The target is a winged helix-turn-helix domain-containing protein from an unclassified Nocardioides, and the sequence used here may be just one domain of it. The binding site lay mostly on helices, with neighboring loops at its edges, and the binder was a nanobody.

Target sequence: MIEVQDIRLDPVSRRTWRGSKEVVLSRKEFDLVQALMERAGRVVSRDELMREVWHTTFWTSSKTIDVHLGWVRRKLGDDSRHPRLITTIRGEGLRFETEDHSN

Starting nanobody: QVQLQESGGGLVQPGGSLRLSCAASGRISSTYMMSWFRQAPGKEREFVAVATEGGAFTFYADSVQGRFTVSRDDAKNTVYLQMNSLKPEDTAVYYCAIIRRDSLIDDPAYWGQGTQVTVSS

Modelled complex:
């Protein structure tokens, strides 16, 4: 069980919750969230995410991750304009926030 | 077993607009992504736009962001590309494509035949 903020993710059962509410993620959505949560607080590059989640070192577009991030944000209730869970660090990658930085 | 038919291409002056349509025949799941690619003469095919399930999310290549709009009509199995403020560099054959959910954007399962868009003064 991995827990960051109010998100809980169980790699064994492949189940995810936000608070008391279970969130159903697709296989790749789950793998993306798990990879980010395992590295919570660190910026994870898009290259690393493609290797860890899609098991590839070849692609011609970065939009694969952006599409799945959009689905993940909607399902977790994260706001892409004011994210509290997953922040895009332009030019570097994605970070799962360890704390809600609403200050 | 899916066939894609593009339409709406043509010749247009710079600053003009076109709307492309692509109808899918055969059975597709609402979980497939519908997308547009383009290939200019002498260049590799490049991503233009994608619409996810029901048009819930759209994503664009940087070169077309703010000028092009992708949309879906799932009742008609049709994706559209509204192209505004067209520039000569938008000249290309435009391809419709279907991408399986969880697949790489660069690896569509089905391709259309293409429609020519020419932007010239």

Residues are numbered sequentially along each chain, not by an antibody scheme. All structures and binding outcomes here were computed, and none has been measured. Each round made one or two swaps in the current lead, the best design so far, and the lead stayed the same unless a variant improved on it.

At the start, the nanobody's CDR2 loop lay against the target's Asp66, Val67, Trp71 and Arg74. CDR3 reached from around the target's Lys28 to its Trp54 and Thr64, while CDR1 and the framework added packing against the target's Val67 and Lys63.

The first round changed aspartate 102 to threonine in CDR3, and the predicted effect was negative. Asp102 had hydrogen bonded to the target's Ser26, His68 and Trp54 backbone while resting against Lys28. The variant could not be placed reliably, perhaps because a neutral, branched side chain was a poor substitute for a carboxylate in this polar spot.

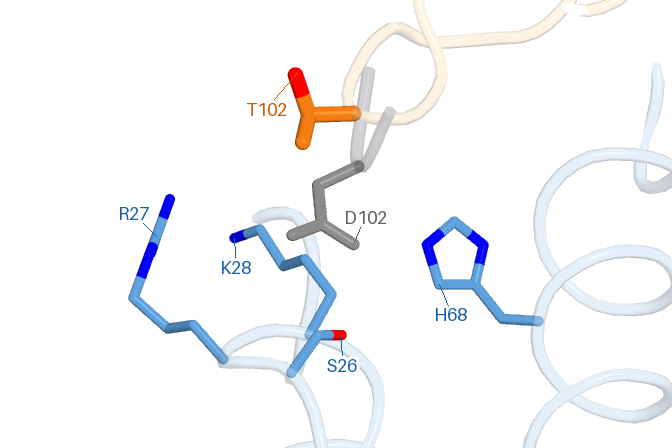
Aspartate 102 to threonine, with the old side chain in gray, the new one in orange, and the target's Ser26, Arg27, Lys28 and His68 in blue. Here and below, any dashes link polar atoms that lie close in one sampled model; the discussion ignores those that don't recur across predictions.

Round two paired alanine 56 to glutamate in CDR2 with arginine 100 to glutamate in CDR3. The result was a better predicted binder and became the current lead. Ala56 had only grazed the target's Arg74, whereas Glu56 packed against it and formed a salt bridge. The binder's Asp102 also gained a hydrogen bond to the target's Lys28 backbone. Position 100 made no lasting contact in either form, but its charge reversal may have suited a site rich in arginine and lysine, so neither swap can take sole credit.

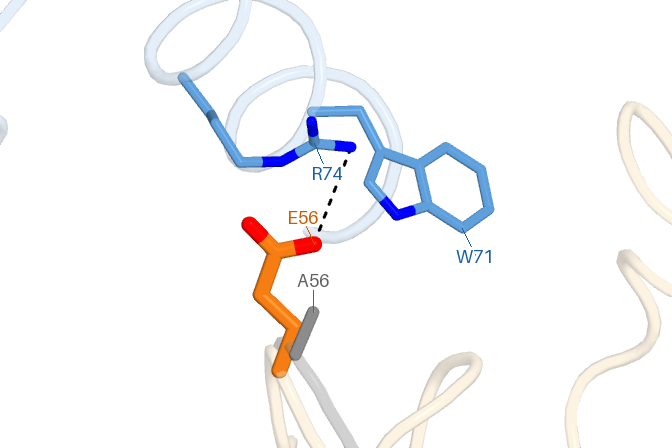
Alanine 56 to glutamate, beside the target's Trp71 and Arg74.

Next came phenylalanine 59 to glutamate in CDR2 and isoleucine 105 to threonine in CDR3, together computed to be strongly unfavorable. Phe59 had covered the target's Lys63, Asp66 and Val67, and Ile105 had lain against Lys63 and Thr64. No convincing complex emerged. Both swaps removed hydrophobic surface, and the glutamate may also have been repelled by the target's Asp66.

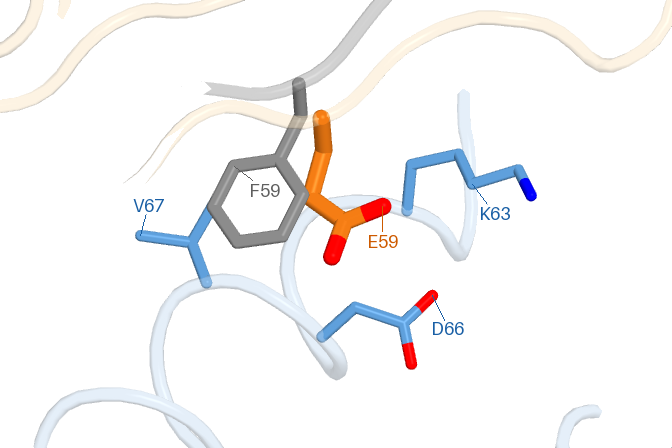
Phenylalanine 59 to glutamate, near the target's Lys63, Asp66 and Val67.

Combining aspartate 102 to leucine with aspartate 106 to asparagine, both in CDR3, gave a poorer predicted binder. Leu102 still leaned on the target's Lys28 but lost the aspartate's hydrogen bonds. Asp106 had packed against the target's Trp59 and hydrogen bonded to Thr60, while Asn106 only brushed that loop. A new salt bridge from the binder's Asp62 to the target's Lys63 apparently did not compensate.

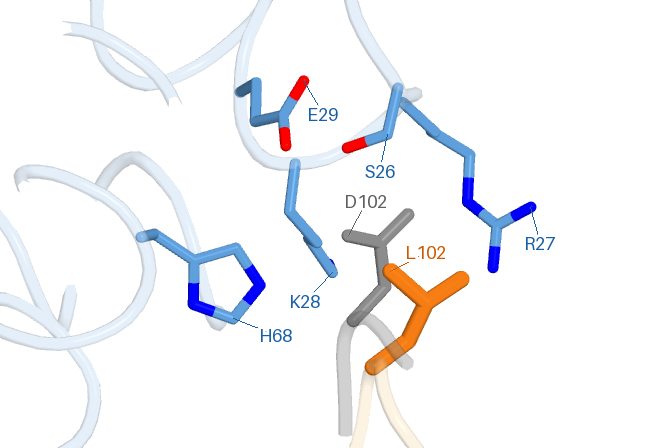
Aspartate 102 to leucine, among the target's Ser26, Arg27, Lys28, Glu29 and His68.

In round five, threonine 52 to valine in CDR2 and leucine 104 to aspartate in CDR3 had a large negative predicted effect. Thr52 had rested on the target's Trp71, and Leu104 on its Trp54 and Thr56. The variant's position was left uncertain. Putting a charge against a tryptophan ring seems the harsher change, though the swaps were not tested separately.

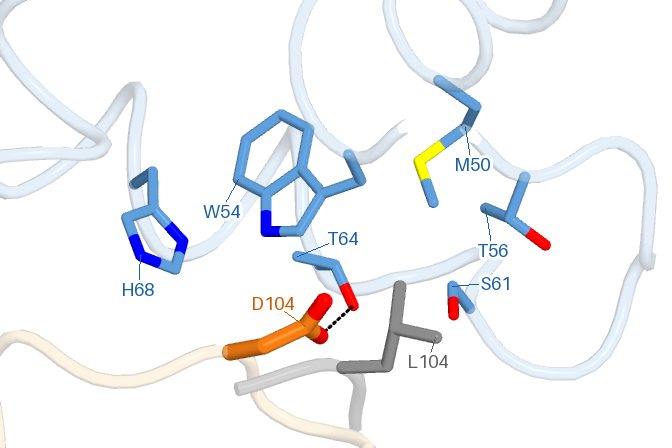
Leucine 104 to aspartate, with the target's Met50, Trp54, Thr56 and Thr64.

Aspartate 102 to phenylalanine, on its own, was computed to be highly unfavorable, and no dependable binding arrangement was found. A phenyl ring cannot reproduce the aspartate's hydrogen bonds to the target's Ser26, His68 and the backbone of Arg27 and Lys28, and it may also have been too bulky.

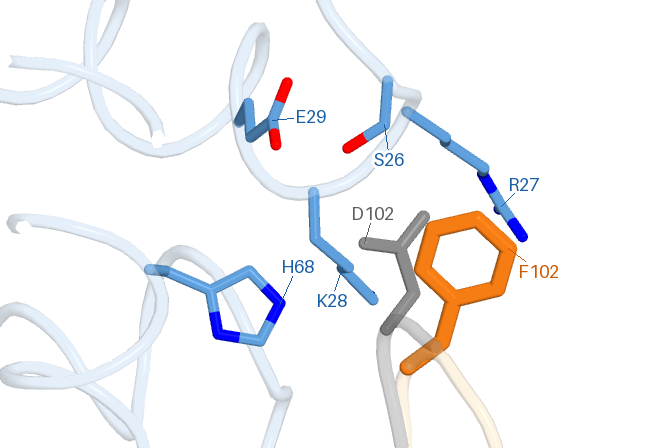
Aspartate 102 to phenylalanine, near the target's Ser26, Arg27, Lys28 and His68.

Shortening glutamate 56 to aspartate produced a poorer predicted binder. Both acids packed against the target's Arg74 and formed a salt bridge with it, so the local contacts do not explain the drop. Farther away, the binder's Asp106 lost its hydrogen bond to the target's Thr60 backbone.

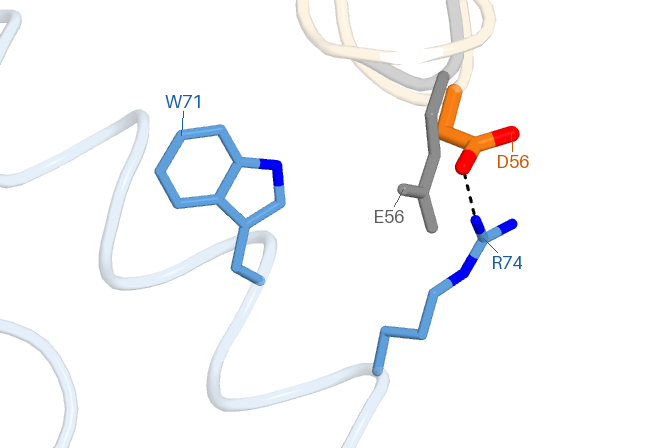
Glutamate 56 to aspartate, next to the target's Trp71 and Arg74.

For aspartate 106 to tyrosine, the predicted effect was negative. The aspartate's hold on the target's Trp59 and Thr60 gave way to a glancing contact with Ser61. The tyrosine's hydroxyl, at the far end of a ring, was probably badly placed to take over the hydrogen bonds.

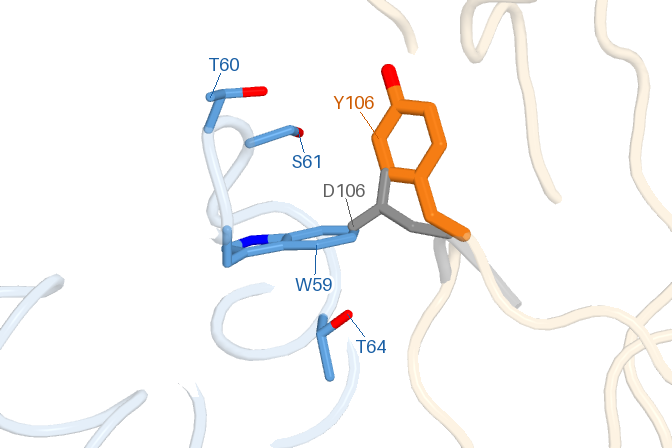
Aspartate 106 to tyrosine, by the target's Trp59, Thr60, Ser61 and Thr64.

Round nine combined threonine 52 to leucine with isoleucine 105 to methionine, and the predicted effect was about neutral. Leu52 stayed on the target's Trp71. Met105 kept the isoleucine's packing and its backbone hydrogen bond to the target's Thr64, and also reached Val67. Elsewhere, gains and losses seemed to cancel: the binder's Val50 picked up the target's Val67 and Trp71, for example, while the binder's Met33 left Val67. Neither swap was carried forward.

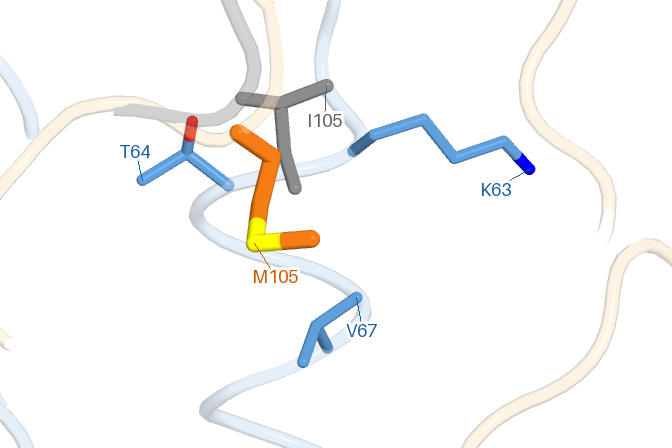
Isoleucine 105 to methionine, against the target's Lys63, Thr64 and Val67.

Phenylalanine 59 to tyrosine yielded a much poorer predicted binder. The ring still lay on the target's Asp66 and Val67 and gained a hydrogen bond to the Asp66 backbone, but it no longer packed against Lys63. Those changes hardly account for so large a drop, although burying a hydroxyl can cost more than its hydrogen bond repays.

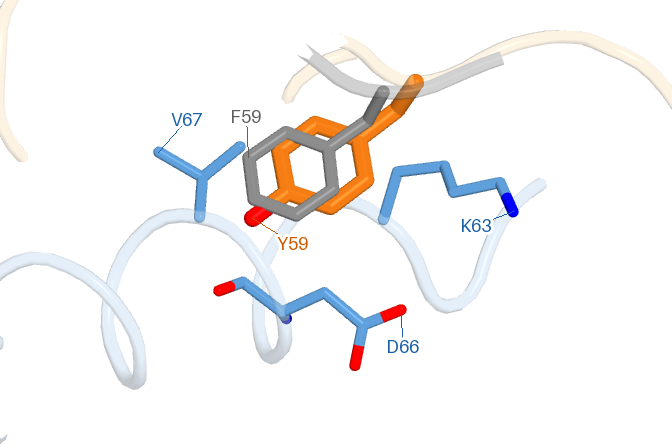
Phenylalanine 59 to tyrosine, with the target's Lys63, Asp66 and Val67.

With aspartate 102 to isoleucine, the predicted effect was strongly negative, and the nanobody had no well-defined placement. Like phenylalanine, isoleucine offered no polar side-chain atoms to the target's Ser26, His68 or nearby backbone, which was the likely problem.

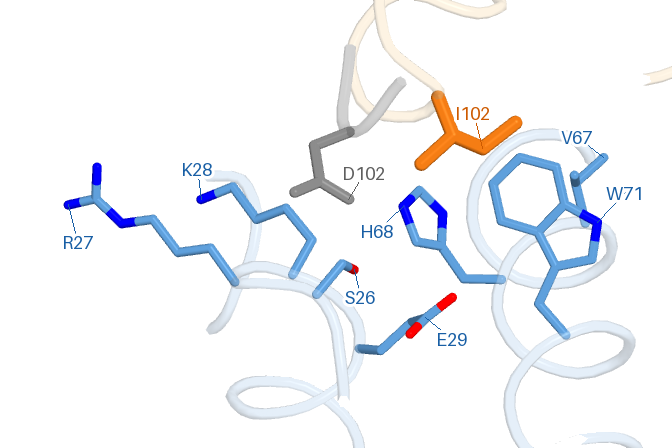
Aspartate 102 to isoleucine, near the target's Ser26, Arg27, Lys28 and His68.

Aspartate 106 to leucine was computed to be unfavorable. Leucine branches at the same carbon as aspartate, yet it made only faint contact with the target's Thr60 and Ser61. A similar shape without the hydrogen bonds did not seem to be enough.

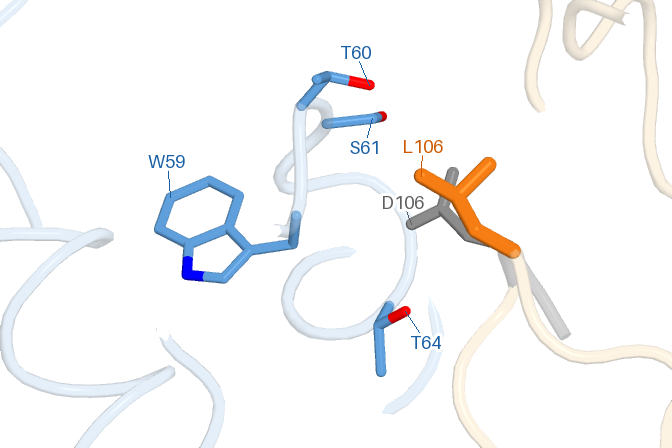
Aspartate 106 to leucine, beside the target's Trp59, Thr60 and Ser61.

Round thirteen joined threonine 52 to leucine with aspartate 102 to glutamine and gave a far poorer predicted binder, whose interface could not be modelled with confidence. Leu52 had been tolerated on the target's Trp71 in round nine, albeit with a different partner, so suspicion falls on Gln102. Glutamine can hydrogen bond, but it is uncharged and may have been too long for the aspartate's place by the target's Ser26 and His68.

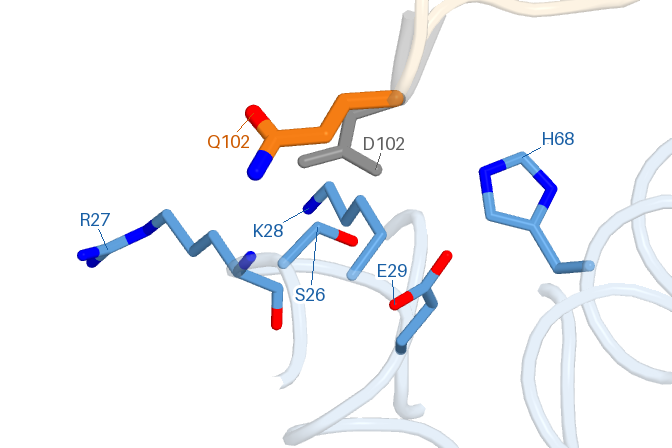
Aspartate 102 to glutamine, among the target's Ser26, Arg27, Lys28 and His68.

The predicted effect of aspartate 106 to methionine was negative. The flexible side chain only skimmed the target's Thr60, giving up the hydrogen bonds there and the packing on Trp59. Every replacement so far had drifted from this loop, suggesting that it favored a short, charged hydrogen bond acceptor.

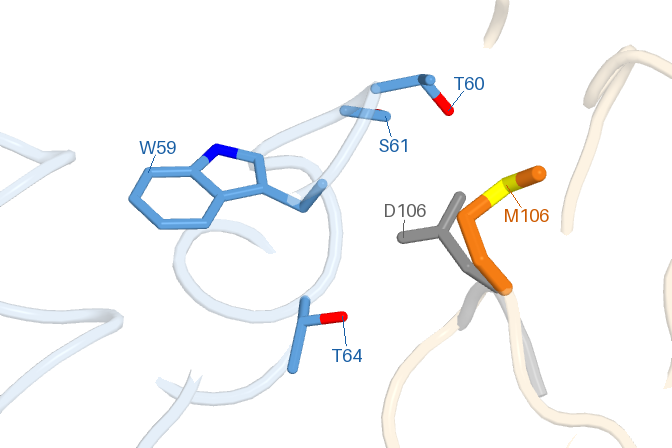
Aspartate 106 to methionine, by the target's Trp59, Thr60 and Ser61.

Arginine 101 to glutamate, in CDR3, was computed to be strongly favorable, and this variant became the current lead. Arg101 had formed a salt bridge with the target's Glu29 and packed on Trp71, but it also sat near the like charges of Arg74 and Lys75. Glu101 instead made a salt bridge with the target's Arg27 and a hydrogen bond to its backbone. Trading repulsion for attraction plausibly drove the gain.

The nanobody also shifted on the target. Its Val50 now packed on the target's Trp71, its Thr58 backbone hydrogen bonded to the same residue, and its Phe57 reached Lys75. The binder's Met33 left the target's Val67, and Glu56 lost its packing and salt bridge with Arg74.

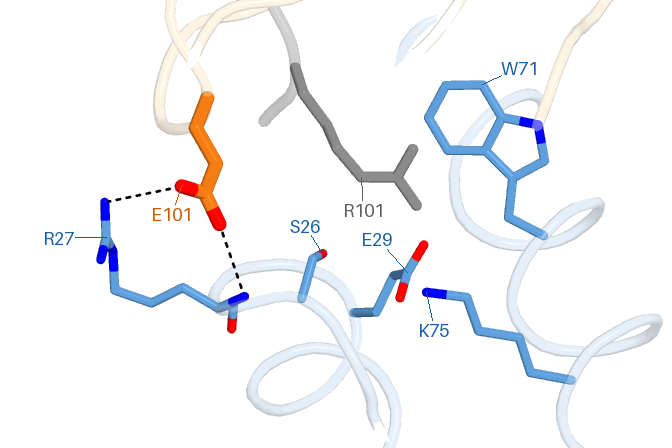
Arginine 101 to glutamate, with the target's Ser26, Arg27, Glu29, Trp71 and Lys75.

Threonine 52 to isoleucine and phenylalanine 57 to tryptophan, both in CDR2, made a much poorer predicted binder. Ile52 remained on the target's Trp71, but where Phe57 had packed against Trp71, Arg74 and Lys75, Trp57 made only light contact. The binder's Val50, Thr58 and Phe59 all lost Trp71, despite some CDR3 gains around the target's Ser26. The added bulk may have pried CDR2 from the helix.

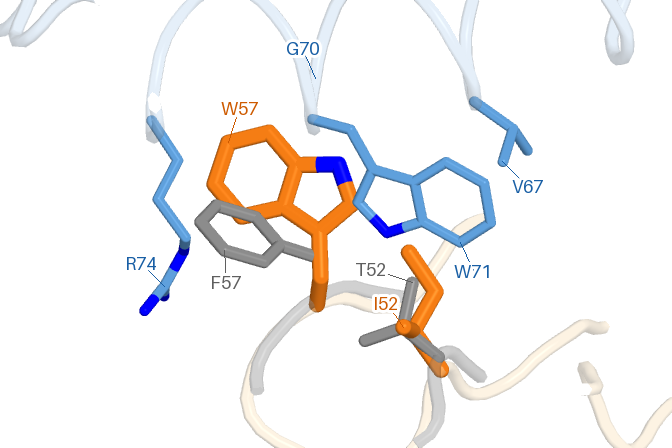
Phenylalanine 57 to tryptophan and threonine 52 to isoleucine near the target's Val67, Gly70, Trp71 and Arg74, with the old binder laid onto the new pose.

Pairing threonine 52 to isoleucine with threonine 58 to leucine, also in CDR2, had a sharply negative predicted effect and left no trustworthy model of the complex. Both threonines had contacted the target's Trp71. Thr58 did so through its backbone, which leucine retains, so any harm there was probably indirect. Ile52 was shared with the previous round but was never tested alone.

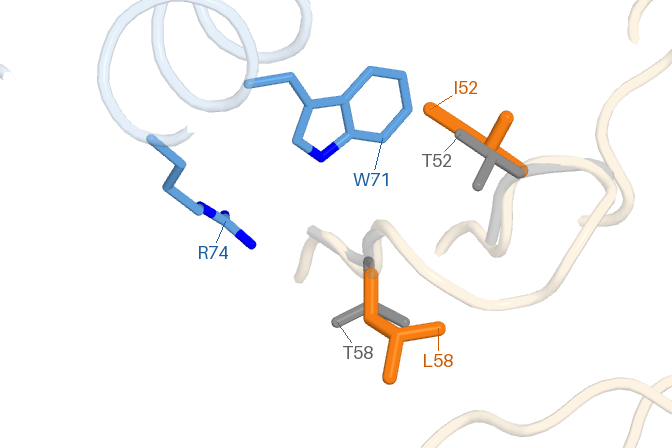
Threonine 52 to isoleucine and threonine 58 to leucine by the target's Trp71 and Arg74, with the variant laid onto the earlier design's pose.

Phenylalanine 59 to valine together with aspartate 106 to alanine was computed to be very unfavorable. In the current lead, Phe59 spanned the target's Asp66, Val67 and Trp71, and Asp106 hydrogen bonded to Ser61. The variant found no clear seat, possibly because the smaller side chains weakened both patches at once.

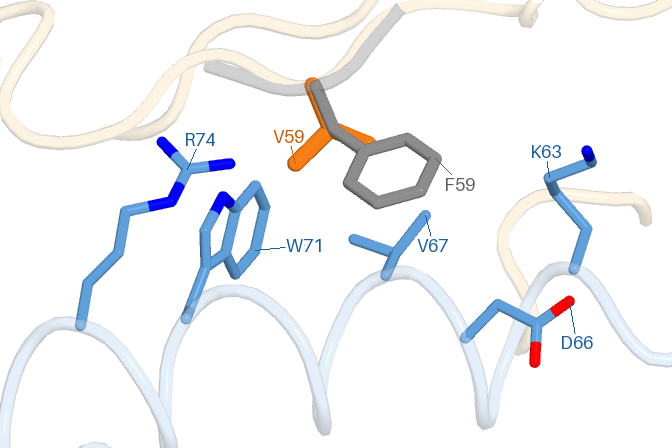
Phenylalanine 59 to valine near the target's Asp66, Val67 and Trp71, with the variant laid onto the earlier design's pose.

Valine 50 to alanine in CDR2, combined with isoleucine 105 to methionine, gave a far poorer predicted binder. Val50 had packed on the target's Val67 and Trp71, and Ile105 on Lys63, Thr64, Val67 and His68. The prediction settled on no firm arrangement. Alanine may have left a cavity, but Met105 had been tolerated only before the nanobody shifted, so either swap could be responsible.

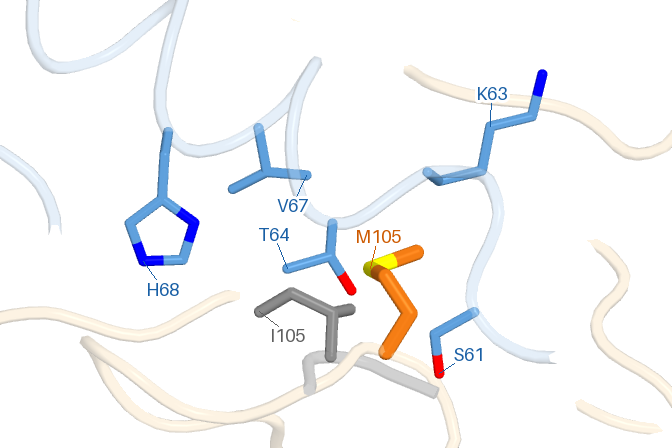
Isoleucine 105 to methionine, with the target's Lys63, Thr64, Val67 and His68.

The best design overall came from round fifteen and carried alanine 56 to glutamate, arginine 100 to glutamate and arginine 101 to glutamate. It was a far better predicted binder than the starting nanobody, though its modelled interface was only moderately confident.

Final nanobody: QVQLQESGGGLVQPGGSLRLSCAASGRISSTYMMSWFRQAPGKEREFVAVATEGGEFTFYADSVQGRFTVSRDDAKNTVYLQMNSLKPEDTAVYYCAIIEEDSLIDDPAYWGQGTQVTVSS

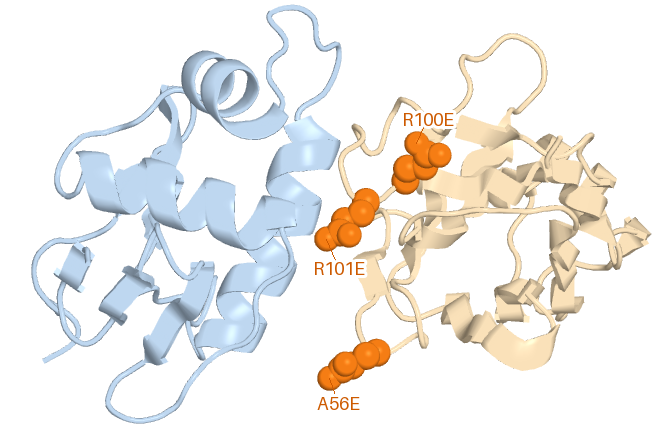
The whole final complex, with the target in pale blue, the binder in pale orange, and the side chains that differ from the start as orange spheres.

For this target, the predictions favor acidic CDR3 side chains around a closely fitted hydrophobic center. In the best design, the binder's Glu101 and Asp102 both formed salt bridges with the target's Arg27, and Asp106 hydrogen bonded to Ser61. Every variant that replaced either aspartate fared worse. Glutamates at binder positions 56 and 100 helped as a pair, although the salt bridge from Glu56 did not survive the shift.

The center was the target's Val67 and Trp71, covered by the binder's Met33, Val50, Thr52, Phe57 and Phe59. Beside it, the binder's Leu104 lay on the target's Trp54, and Ile105 ran from Lys63 to His68. The predictions favor keeping these side chains near their present size and character, with a plain phenyl ring at 59, though much of that evidence came from paired swaps. They argue against arginine at 101 near the target's basic residues, neutral replacements at 102 or 106, and added charge or polarity in the hydrophobic contacts.